# Greasy Helices, Acidic Neighbours: A Nanobody Against a DUF1844 Protein

The target is a DUF1844 domain-containing protein from Desulfurella, and the binder is a nanobody. The chosen site poses a mixed chemical problem. Its helices offer oily side chains alongside carboxylates, and a nearby loop adds more of both. A binder must cover the oily surface without leaving the acids unanswered or setting its own negative charges against them.

Target sequence: MTFEEFILSVAGGAYVQLGIVEDPFDNTKKIDLDMAKASIELLEMLKEKTKNNLTKDEQDLIDSIIYDLNEKYNEKQNKQVRQ

Starting nanobody: QVQLVESGGGPVEAGGSLRLSCAASGRTDDILGMAWFRQAPGKEREFLSVLLEIIGYISIADSVKGRFTMSRDPAKITVYLQMNGLKPEDTAVYYCAASDSAFWGLYKSESYYADWGQGTQVTVSS

Here is the predicted structure of the unmutated complex.
């Protein structure tokens, strides 16, 4: 398992927890913001622990994923607040 | 179920170029990854490239990096494989594959993909 493959696996879980993609085991879309936030924090921790040890492609991947997940998290959080 | 149809294969001279297309139909809203594989005579199927939906991530296999690129038509569920500098060893059946799984880390594995096209033959003459 490469770093890239691991990051993609964690990211997939976060998108499921945000309700953006279906849960692969029950084919439902459910939002769990606490778990989504935990997954984003895991990625941020991995980014810090691997600082100065990533290729440009690996760095670009984890940075773009964290950015997109935070945007999606904020959108989902704001939608729940306005309900 | 997604139906996949490859096109654009055929004979080509060494050093030439081809652009393969894969058109998807059916339950295309469920697609989370689309990929190109190839199988040369007497060899196992080989991963070439993937596009992961939502995150827009593209990966190209090292064996063809710099010669092959993958892209998509934003107006359609269609992906392309641009093949430049073709060599006789690129002769193979080229397959398009699609996945509805968020297990994106498995994208090099054939088992990640639920739907496969019939393949298009590319034959590179020396």
């Amino acid at each position: 398992m490469t770093f890239e493959e691991f990051i993609l696996s964690v990211a997939g879980g976060a998108y499921v927890q945000l309700g953006i993609v279906e849960d692969p085991f029950d084919n439902t879309k459910k939002i769990d913001l606490d778990m989504a936030k935990a997954s984003i924090e895991l990625l941020e921790m991995l980014k810090e622990k691997t600082k100065n040890n990533l290729t440009k492609d690996e760095q670009d991947l984890i940075d773009s994923i964290i950015y997109d997940l935070n945007e999606k998290y904020n959108e989902k959080q704001n939608k729940q607040v306005r309900q | 179920q997604v139906q996949l149809v490859e096109s654009g294969g055929g004979p080509v001279e060494a050093g030439g170029s081809l652009r393969l297309s894969c058109a998807a139909s059916g339950r295309t809203d469920d697609i989370l990854g689309m990929a190109w594989f190839r199988q040369a005579p007497g060899k196992e199927r080989e991963f070439l490239s993937v596009l992961l939906e939502i995150i827009g991530y593209i990966s190209i296999a090292d064996s063809v990096k710099g010669r092959f690129t993958m892209s998509r038509d934003p107006a359609k569920i269609t992906v392309y494989l641009q093949m430049n500098g073709l060599k006789p060893e690129d002769t193979a059946v080229y397959y398009c594959a699609a996945s509805d799984s968020a297990f994106w880390g498995l994208y090099k594995s054939e088992s990640y993909y639920a739907d496969w096209g019939q393949g298009t033959q590319v034959t590179v003459s020396s």

Residues are numbered sequentially along each chain. On the target, E4, L8, G12 and Y15 lie in one helical stretch, D57, L61 and I65 in another, and V21, E22 and P24 in a loop. In the starting nanobody, CDR1 placed L32 against the target's V21. CDR2 set L52 on L8, and I54 and I55 on Y15. CDR3 brought F103, W104 and Y107 to the surface, with Y107 also hydrogen-bonded to E4.

Structures and outcomes alike are computed, not measured: each change in binding reflects how favourably a structure prediction model rated that variant's interface.

## 1. Y57R

The first variant carried the mutation Y57R in CDR2, and it was a better predicted binder than the starting design. Y57 had hydrogen-bonded to the target's E4 and rested on E4, L8 and L61. R57 kept contact with E4 and L61 and formed salt bridges with E4 and D57. S59 gained a hydrogen bond to E4, while W104 lost its contact with L8. A positive charge between two acids probably suited this spot better than a neutral ring. Y57R became the current lead.

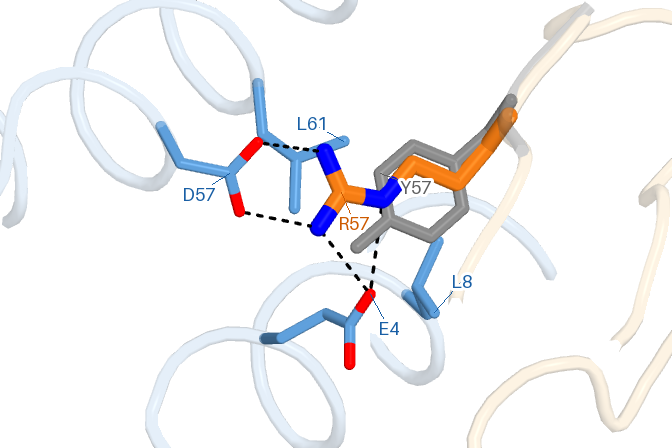
Close-up of Y57R with target residues E4, L8, D57 and L61; the old side chain is gray, the new one orange and the target blue. Dashes in these pictures mark polar contacts in a single prediction; only those that persist from model to model count as bonds in the text.

## 2. I55T and S59D

This variant combined two CDR2 mutations, I55T and S59D. It was predicted to bind far more weakly than the current lead, which was retained. I55 had lain against the target's Y15, and S59 had hydrogen-bonded to E4; neither replacement was placed with confidence. T55 is smaller and more polar than isoleucine, and D59 brings a negative charge towards an acid, so either could plausibly have hurt. The pair does not show which mattered more.

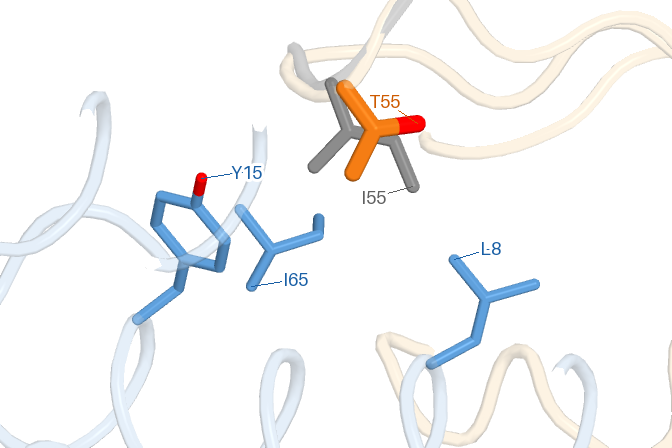
Close-up of I55T with target residues L8, Y15 and I65.

## 3. R57L

The next variant returned to CDR2 with R57L, and by the model it was much less likely to bind. R57 had bridged the target's E4 and D57 while covering L61. L57 made only faint contact with E4, L8 and L61. Elsewhere, W104 regained L8, but S59 lost its hydrogen bond to E4, F103 left F25, and K108 lost its salt bridge with E5. The likely reason is that leucine cannot answer the acids with charge or a hydrogen bond. The lead stayed as it was.

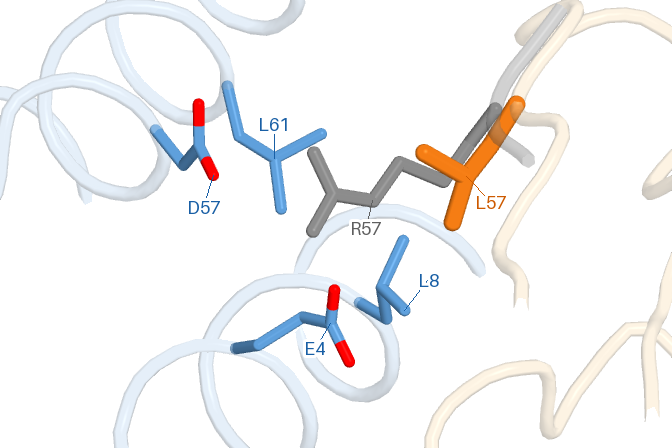
Close-up of R57L with target residues E4, L8, D57 and L61.

## 4. Y107E

In CDR3, the mutation Y107E was expected to reduce affinity severely, so the lead did not change. Y107 had combined a hydrogen bond to the target's E4 with contact against E4 and L8. The model gave E107 no reliable position. Glutamate replaces an aromatic ring with a negative charge in an area already holding E4 and E5, and repulsion is a reasonable inference.

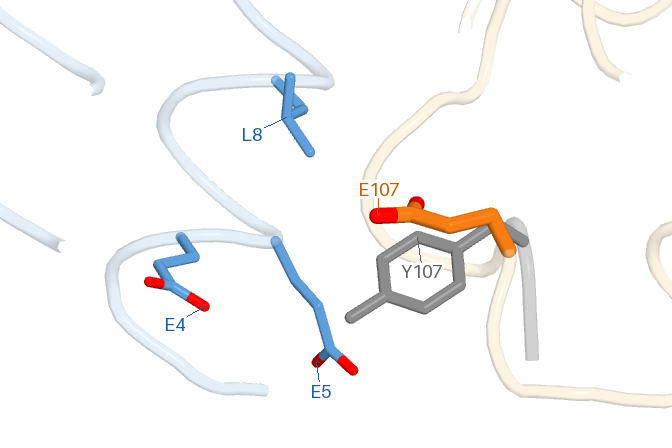
Close-up of Y107E with target residues E4, E5 and L8.

## 5. L32P

The CDR1 mutation L32P gave a poorer predicted binder, and the lead was kept. L32 had covered the target's V21; P32 held no lasting contact with the target. There were gains nearby: R27 formed a salt bridge with E22, D30 formed one with K29, and A102 settled against G12. F103, however, lost F25. The new charge pairs evidently did not make up for the change, perhaps because the oily contact with V21 had gone.

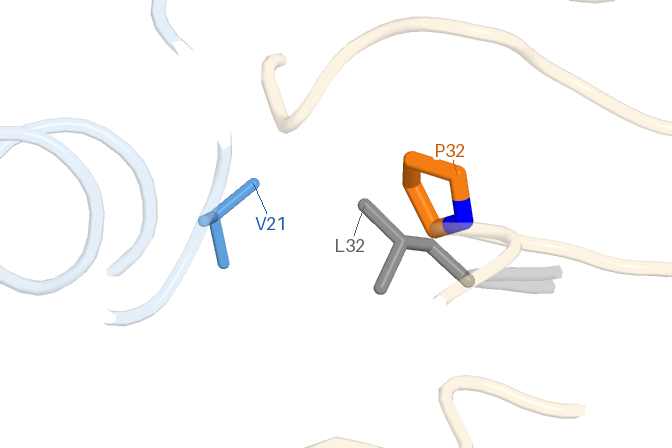
Close-up of L32P with target residue V21.

## 6. R57H

The variant R57H, again in CDR2, was predicted to bind about as well as the current lead, which therefore remained in place. R57's salt bridges with the target's E4 and D57 gave way to a hydrogen bond from H57 to E4. H57 also rested on L8 and L61, and W104 regained L8. Histidine's polar ring may have offset the lost salt bridges by serving both the acid and the oily residues.

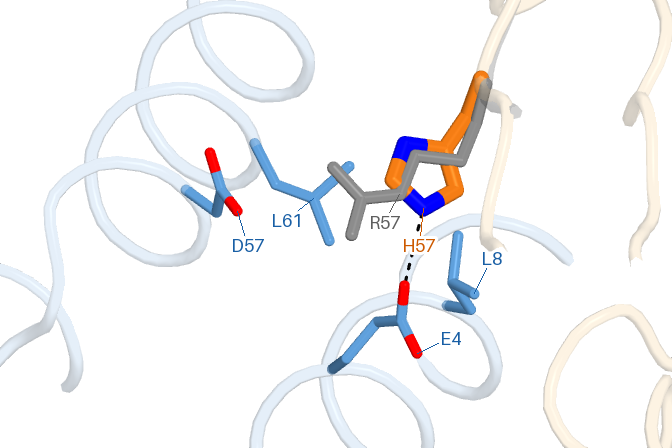
Close-up of R57H with target residues E4, L8, D57 and L61.

## 7. S59P

With S59P, also in CDR2, the model expected reduced affinity, and the lead carried on unchanged. S59 had hydrogen-bonded to the target's E4, whereas P59 only grazed it. The surroundings shifted too: I55 moved from Y15 to L8, and R57 lost its packing and salt bridge with E4 while gaining a hydrogen bond to the backbone of D60. Proline's side chain cannot hydrogen-bond, which may explain part of the loss.

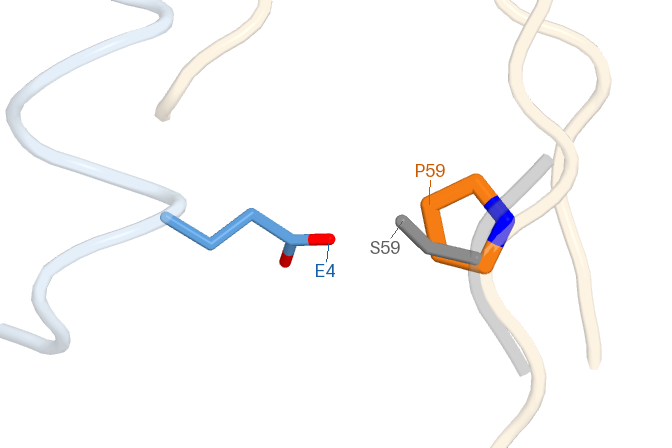
Close-up of S59P with target residue E4.

## 8. Y107H

The CDR3 mutation Y107H was predicted to weaken binding greatly, leaving the lead in place. H107 still lay against the target's E4, but Y107's hydrogen bond to E4 and its contact with L8 were gone. K108 also lost its salt bridge with E5, although W104 regained L8. Histidine is aromatic but smaller than tyrosine, so its shorter reach may have cost the contact with L8.

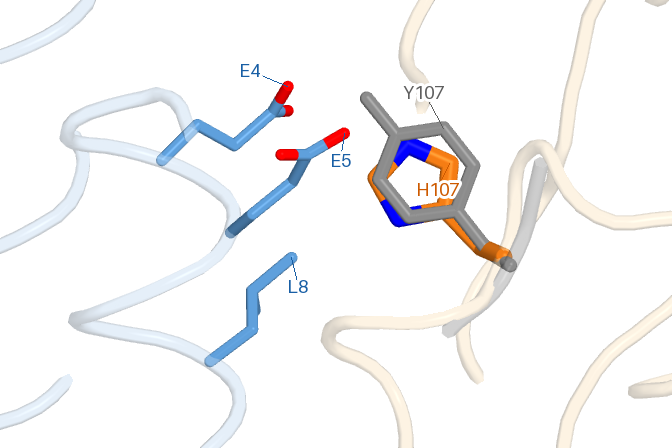
Close-up of Y107H with target residues E4, E5 and L8.

## 9. S59L and Y107N

Two mutations were joined here, S59L in CDR2 and Y107N in CDR3. The variant was a far poorer predicted binder, so the lead was not replaced. S59 and Y107 had both hydrogen-bonded to the target's E4, and Y107 had also covered L8. Neither L59 nor N107 had a dependable modelled position. Leucine lacks a polar group and asparagine lacks an aromatic ring, so both changes are plausible causes, but their effects cannot be separated.

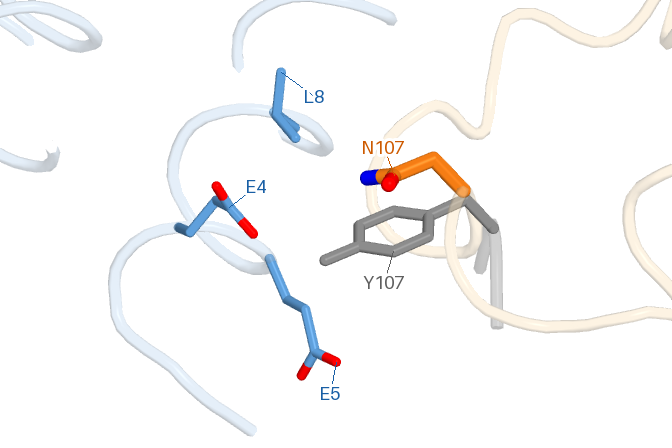
Close-up of Y107N with target residues E4, E5 and L8.

## 10. Y107Q

The variant Y107Q, in CDR3, was much less likely to bind, by the model, and the lead was retained. Q107 only skimmed the target's E4 and L8, where Y107 had made firm contact and a hydrogen bond. R57 lost its packing on E4, F103 its contact with F25, and K108 its salt bridge with E5. A102 gained G12, while D30 came close to E22, a pairing of like charges. Glutamine is polar but has no aromatic ring, which probably left the oily part of the contact unfilled.

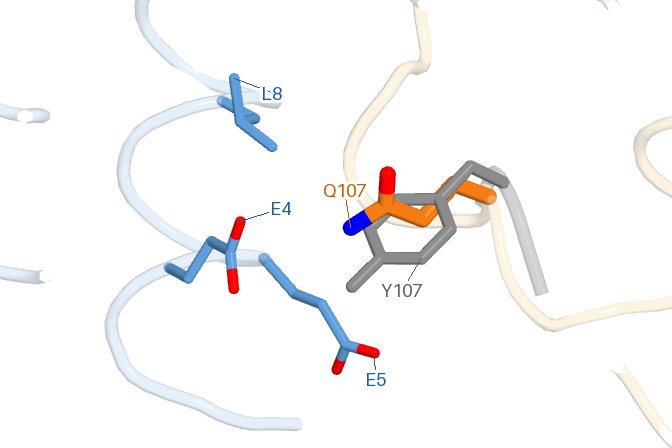
Close-up of Y107Q with target residues E4, E5 and L8.

## 11. G105A and K108R

G105A and K108R, both in CDR3, were made together, and predicted binding fell sharply. The lead stood. G105 had only lightly met the target's E5, L8 and S9; A105 rested on E5. K108's salt bridge with E5 became one between R108 and E4, and W104 regained L8. These contacts look favourable, so they do not explain the loss. Even a small added side chain at position 105 may have been unwelcome, but the pair leaves that unproven.

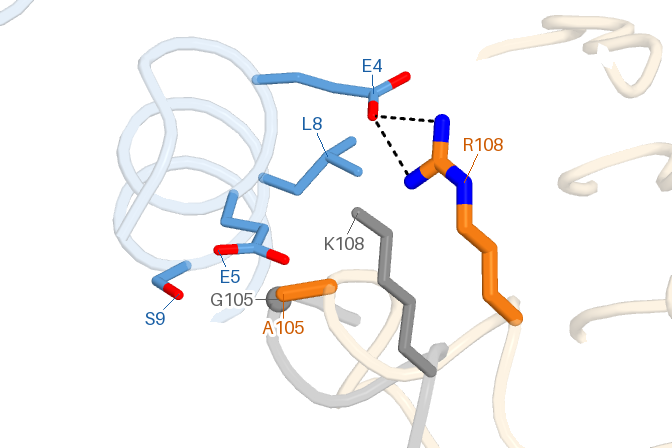
Close-up of G105A and K108R with target residues E4, E5, L8 and S9.

## 12. A102P and W104F

This CDR3 variant paired A102P with W104F, and it was predicted to bind more tightly than the current lead. A102 had made slight contact around the target's G12, V16, V21 and E22; P102 lay firmly against V16, V21 and P24. W104 had rested on G12 and Y15, while F104 met L8 and G12. In CDR2, I55 gained I65. Broader oily contact is a plausible reason, though credit cannot be divided between the two mutations. Together they became the new lead.

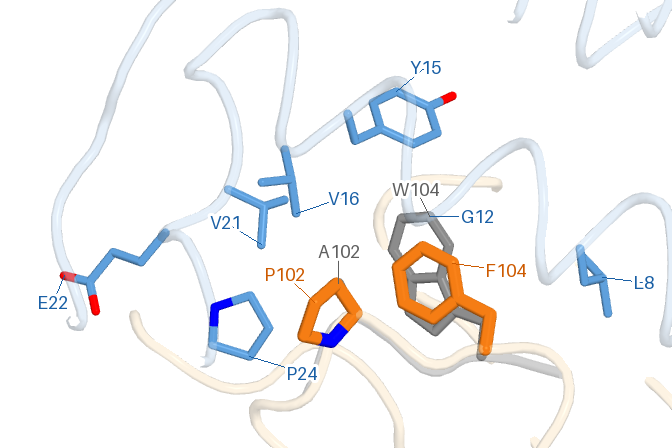
Close-up of A102P and W104F with target residues L8, G12, Y15, V16, V21, E22 and P24.

## 13. Y107H and K108R

On the new lead, Y107H was combined with K108R in CDR3. The result was a much poorer predicted binder, and the lead held. Y107's hydrogen bond to the target's E4 was lost, and H107 made only weak contact with E4, E5 and L8. R108 bridged E4 instead of E5, and I55 lost I65. The new salt bridge apparently did not compensate for losing tyrosine's combined polar and aromatic contact.

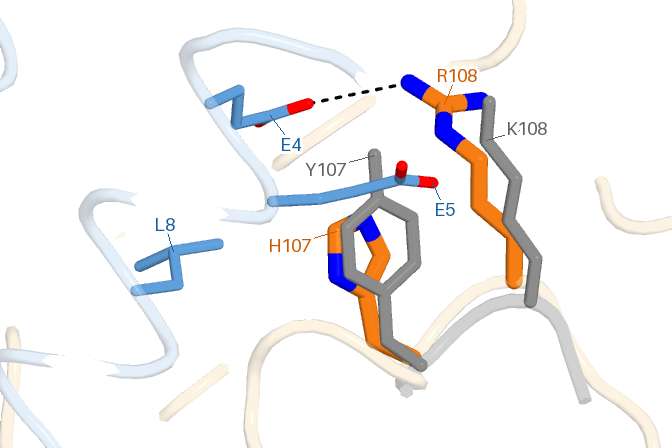
Close-up of Y107H and K108R with target residues E4, E5 and L8.

## 14. D100N

The CDR3 mutation D100N left predicted binding essentially unchanged, and the lead was not replaced. Neither D100 nor N100 kept a stable contact with the target. Removing a negative charge here thus appeared to matter little, consistent with a side chain away from the interface.

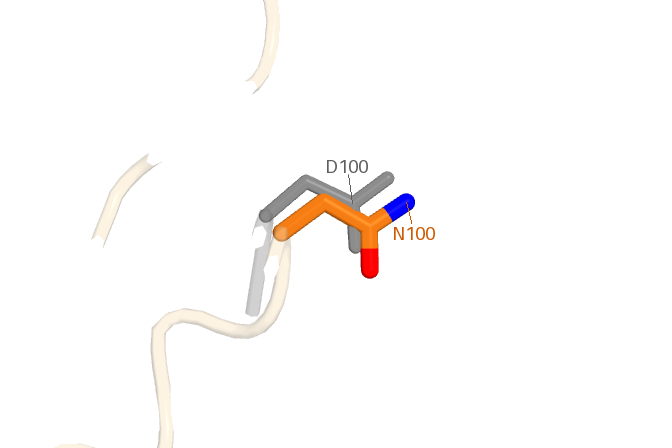
Close-up of D100N, with no target residue near enough to be drawn.

## 15. S59N

The variant S59N, in CDR2, was predicted to bind more weakly, so the lead stayed. N59 preserved the hydrogen bond to the target's E4 that S59 had made, but I55 lost its contact with I65. Asparagine is bulkier than serine, and that extra size may have disturbed the neighbourhood. The contacts at position 59 itself do not account for the drop.

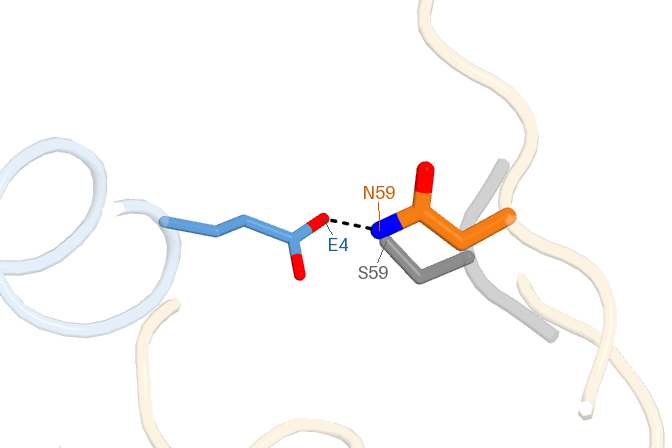
Close-up of S59N with target residue E4.

## 16. F103D

With F103D in CDR3, the model expected enhanced affinity, and this variant became the current lead. F103 had rested on the target's P24 and F25, whereas D103 had no settled contact with the target. The contacts therefore do not explain the gain. One possibility is that a charged, water-loving side chain suits this edge better than an oily one.

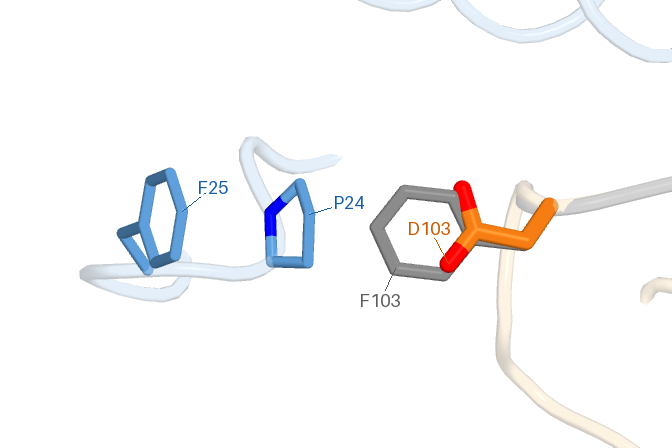
Close-up of F103D with target residues P24 and F25.

## 17. G105Y

The mutation G105Y, in CDR3, made for a far poorer predicted binder, and the lead was unchanged. Y105 gained contact with the target's E5 and S9, where G105 had only touched E5, L8 and S9 in passing. Meanwhile, S59 lost its hydrogen bond to E4 and K108 its salt bridge with E5. Tyrosine's bulk probably displaced more useful contacts than it supplied.

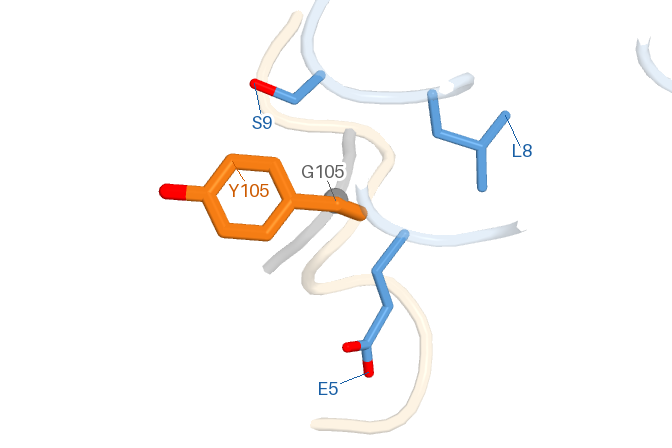
Close-up of G105Y with target residues E5, L8 and S9.

## What this target wants from a binder

The best predicted design was the F103D variant, which also carried Y57R, A102P and W104F. By the model, it was a far better binder than the starting nanobody.

Final nanobody: QVQLVESGGGPVEAGGSLRLSCAASGRTDDILGMAWFRQAPGKEREFLSVLLEIIGRISIADSVKGRFTMSRDPAKITVYLQMNGLKPEDTAVYYCAASDSPDFGLYKSESYYADWGQGTQVTVSS

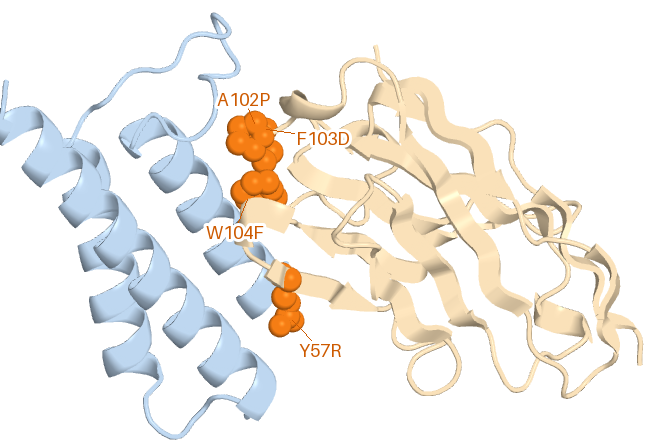
The whole final complex, with the target pale blue, the binder pale orange and the side chains that differ from the start shown as orange spheres.

The predictions favor a binder that pairs oily contacts with well-placed polar and positive groups. Position 107 is the clearest case: keep tyrosine, which reaches both E4 and L8 of the target. Glutamate, histidine and glutamine each failed badly in the model, and asparagine did so alongside another mutation.

At position 57, near E4, D57 and L61, arginine or histidine is favored. Tyrosine was predicted to be weaker, and leucine much weaker. At position 59, small, polar serine is preferred; proline and asparagine were each worse, so a hydrogen bond to E4 alone is not enough.

Oily residues suit the rest of the surface. L32 should stay to cover V21, and P102 with F104 is a favored pair facing V16, P24, L8 and G12, though their separate contributions are unknown. I55 may also matter, but its replacement was tested only together with S59D.

Glycine is the safest choice at position 105, since tyrosine was strongly disfavored and alanine fared badly in a pair. K108 is worth keeping for its salt bridge with E5, although arginine there was never tested alone. Aspartate is favored over phenylalanine at position 103 for reasons the contacts leave open, while position 100 seems tolerant of losing its charge.

Above all, avoid placing negative charge beside E4 and E5, trading tyrosine 107 for a partial substitute, or adding bulk at position 105.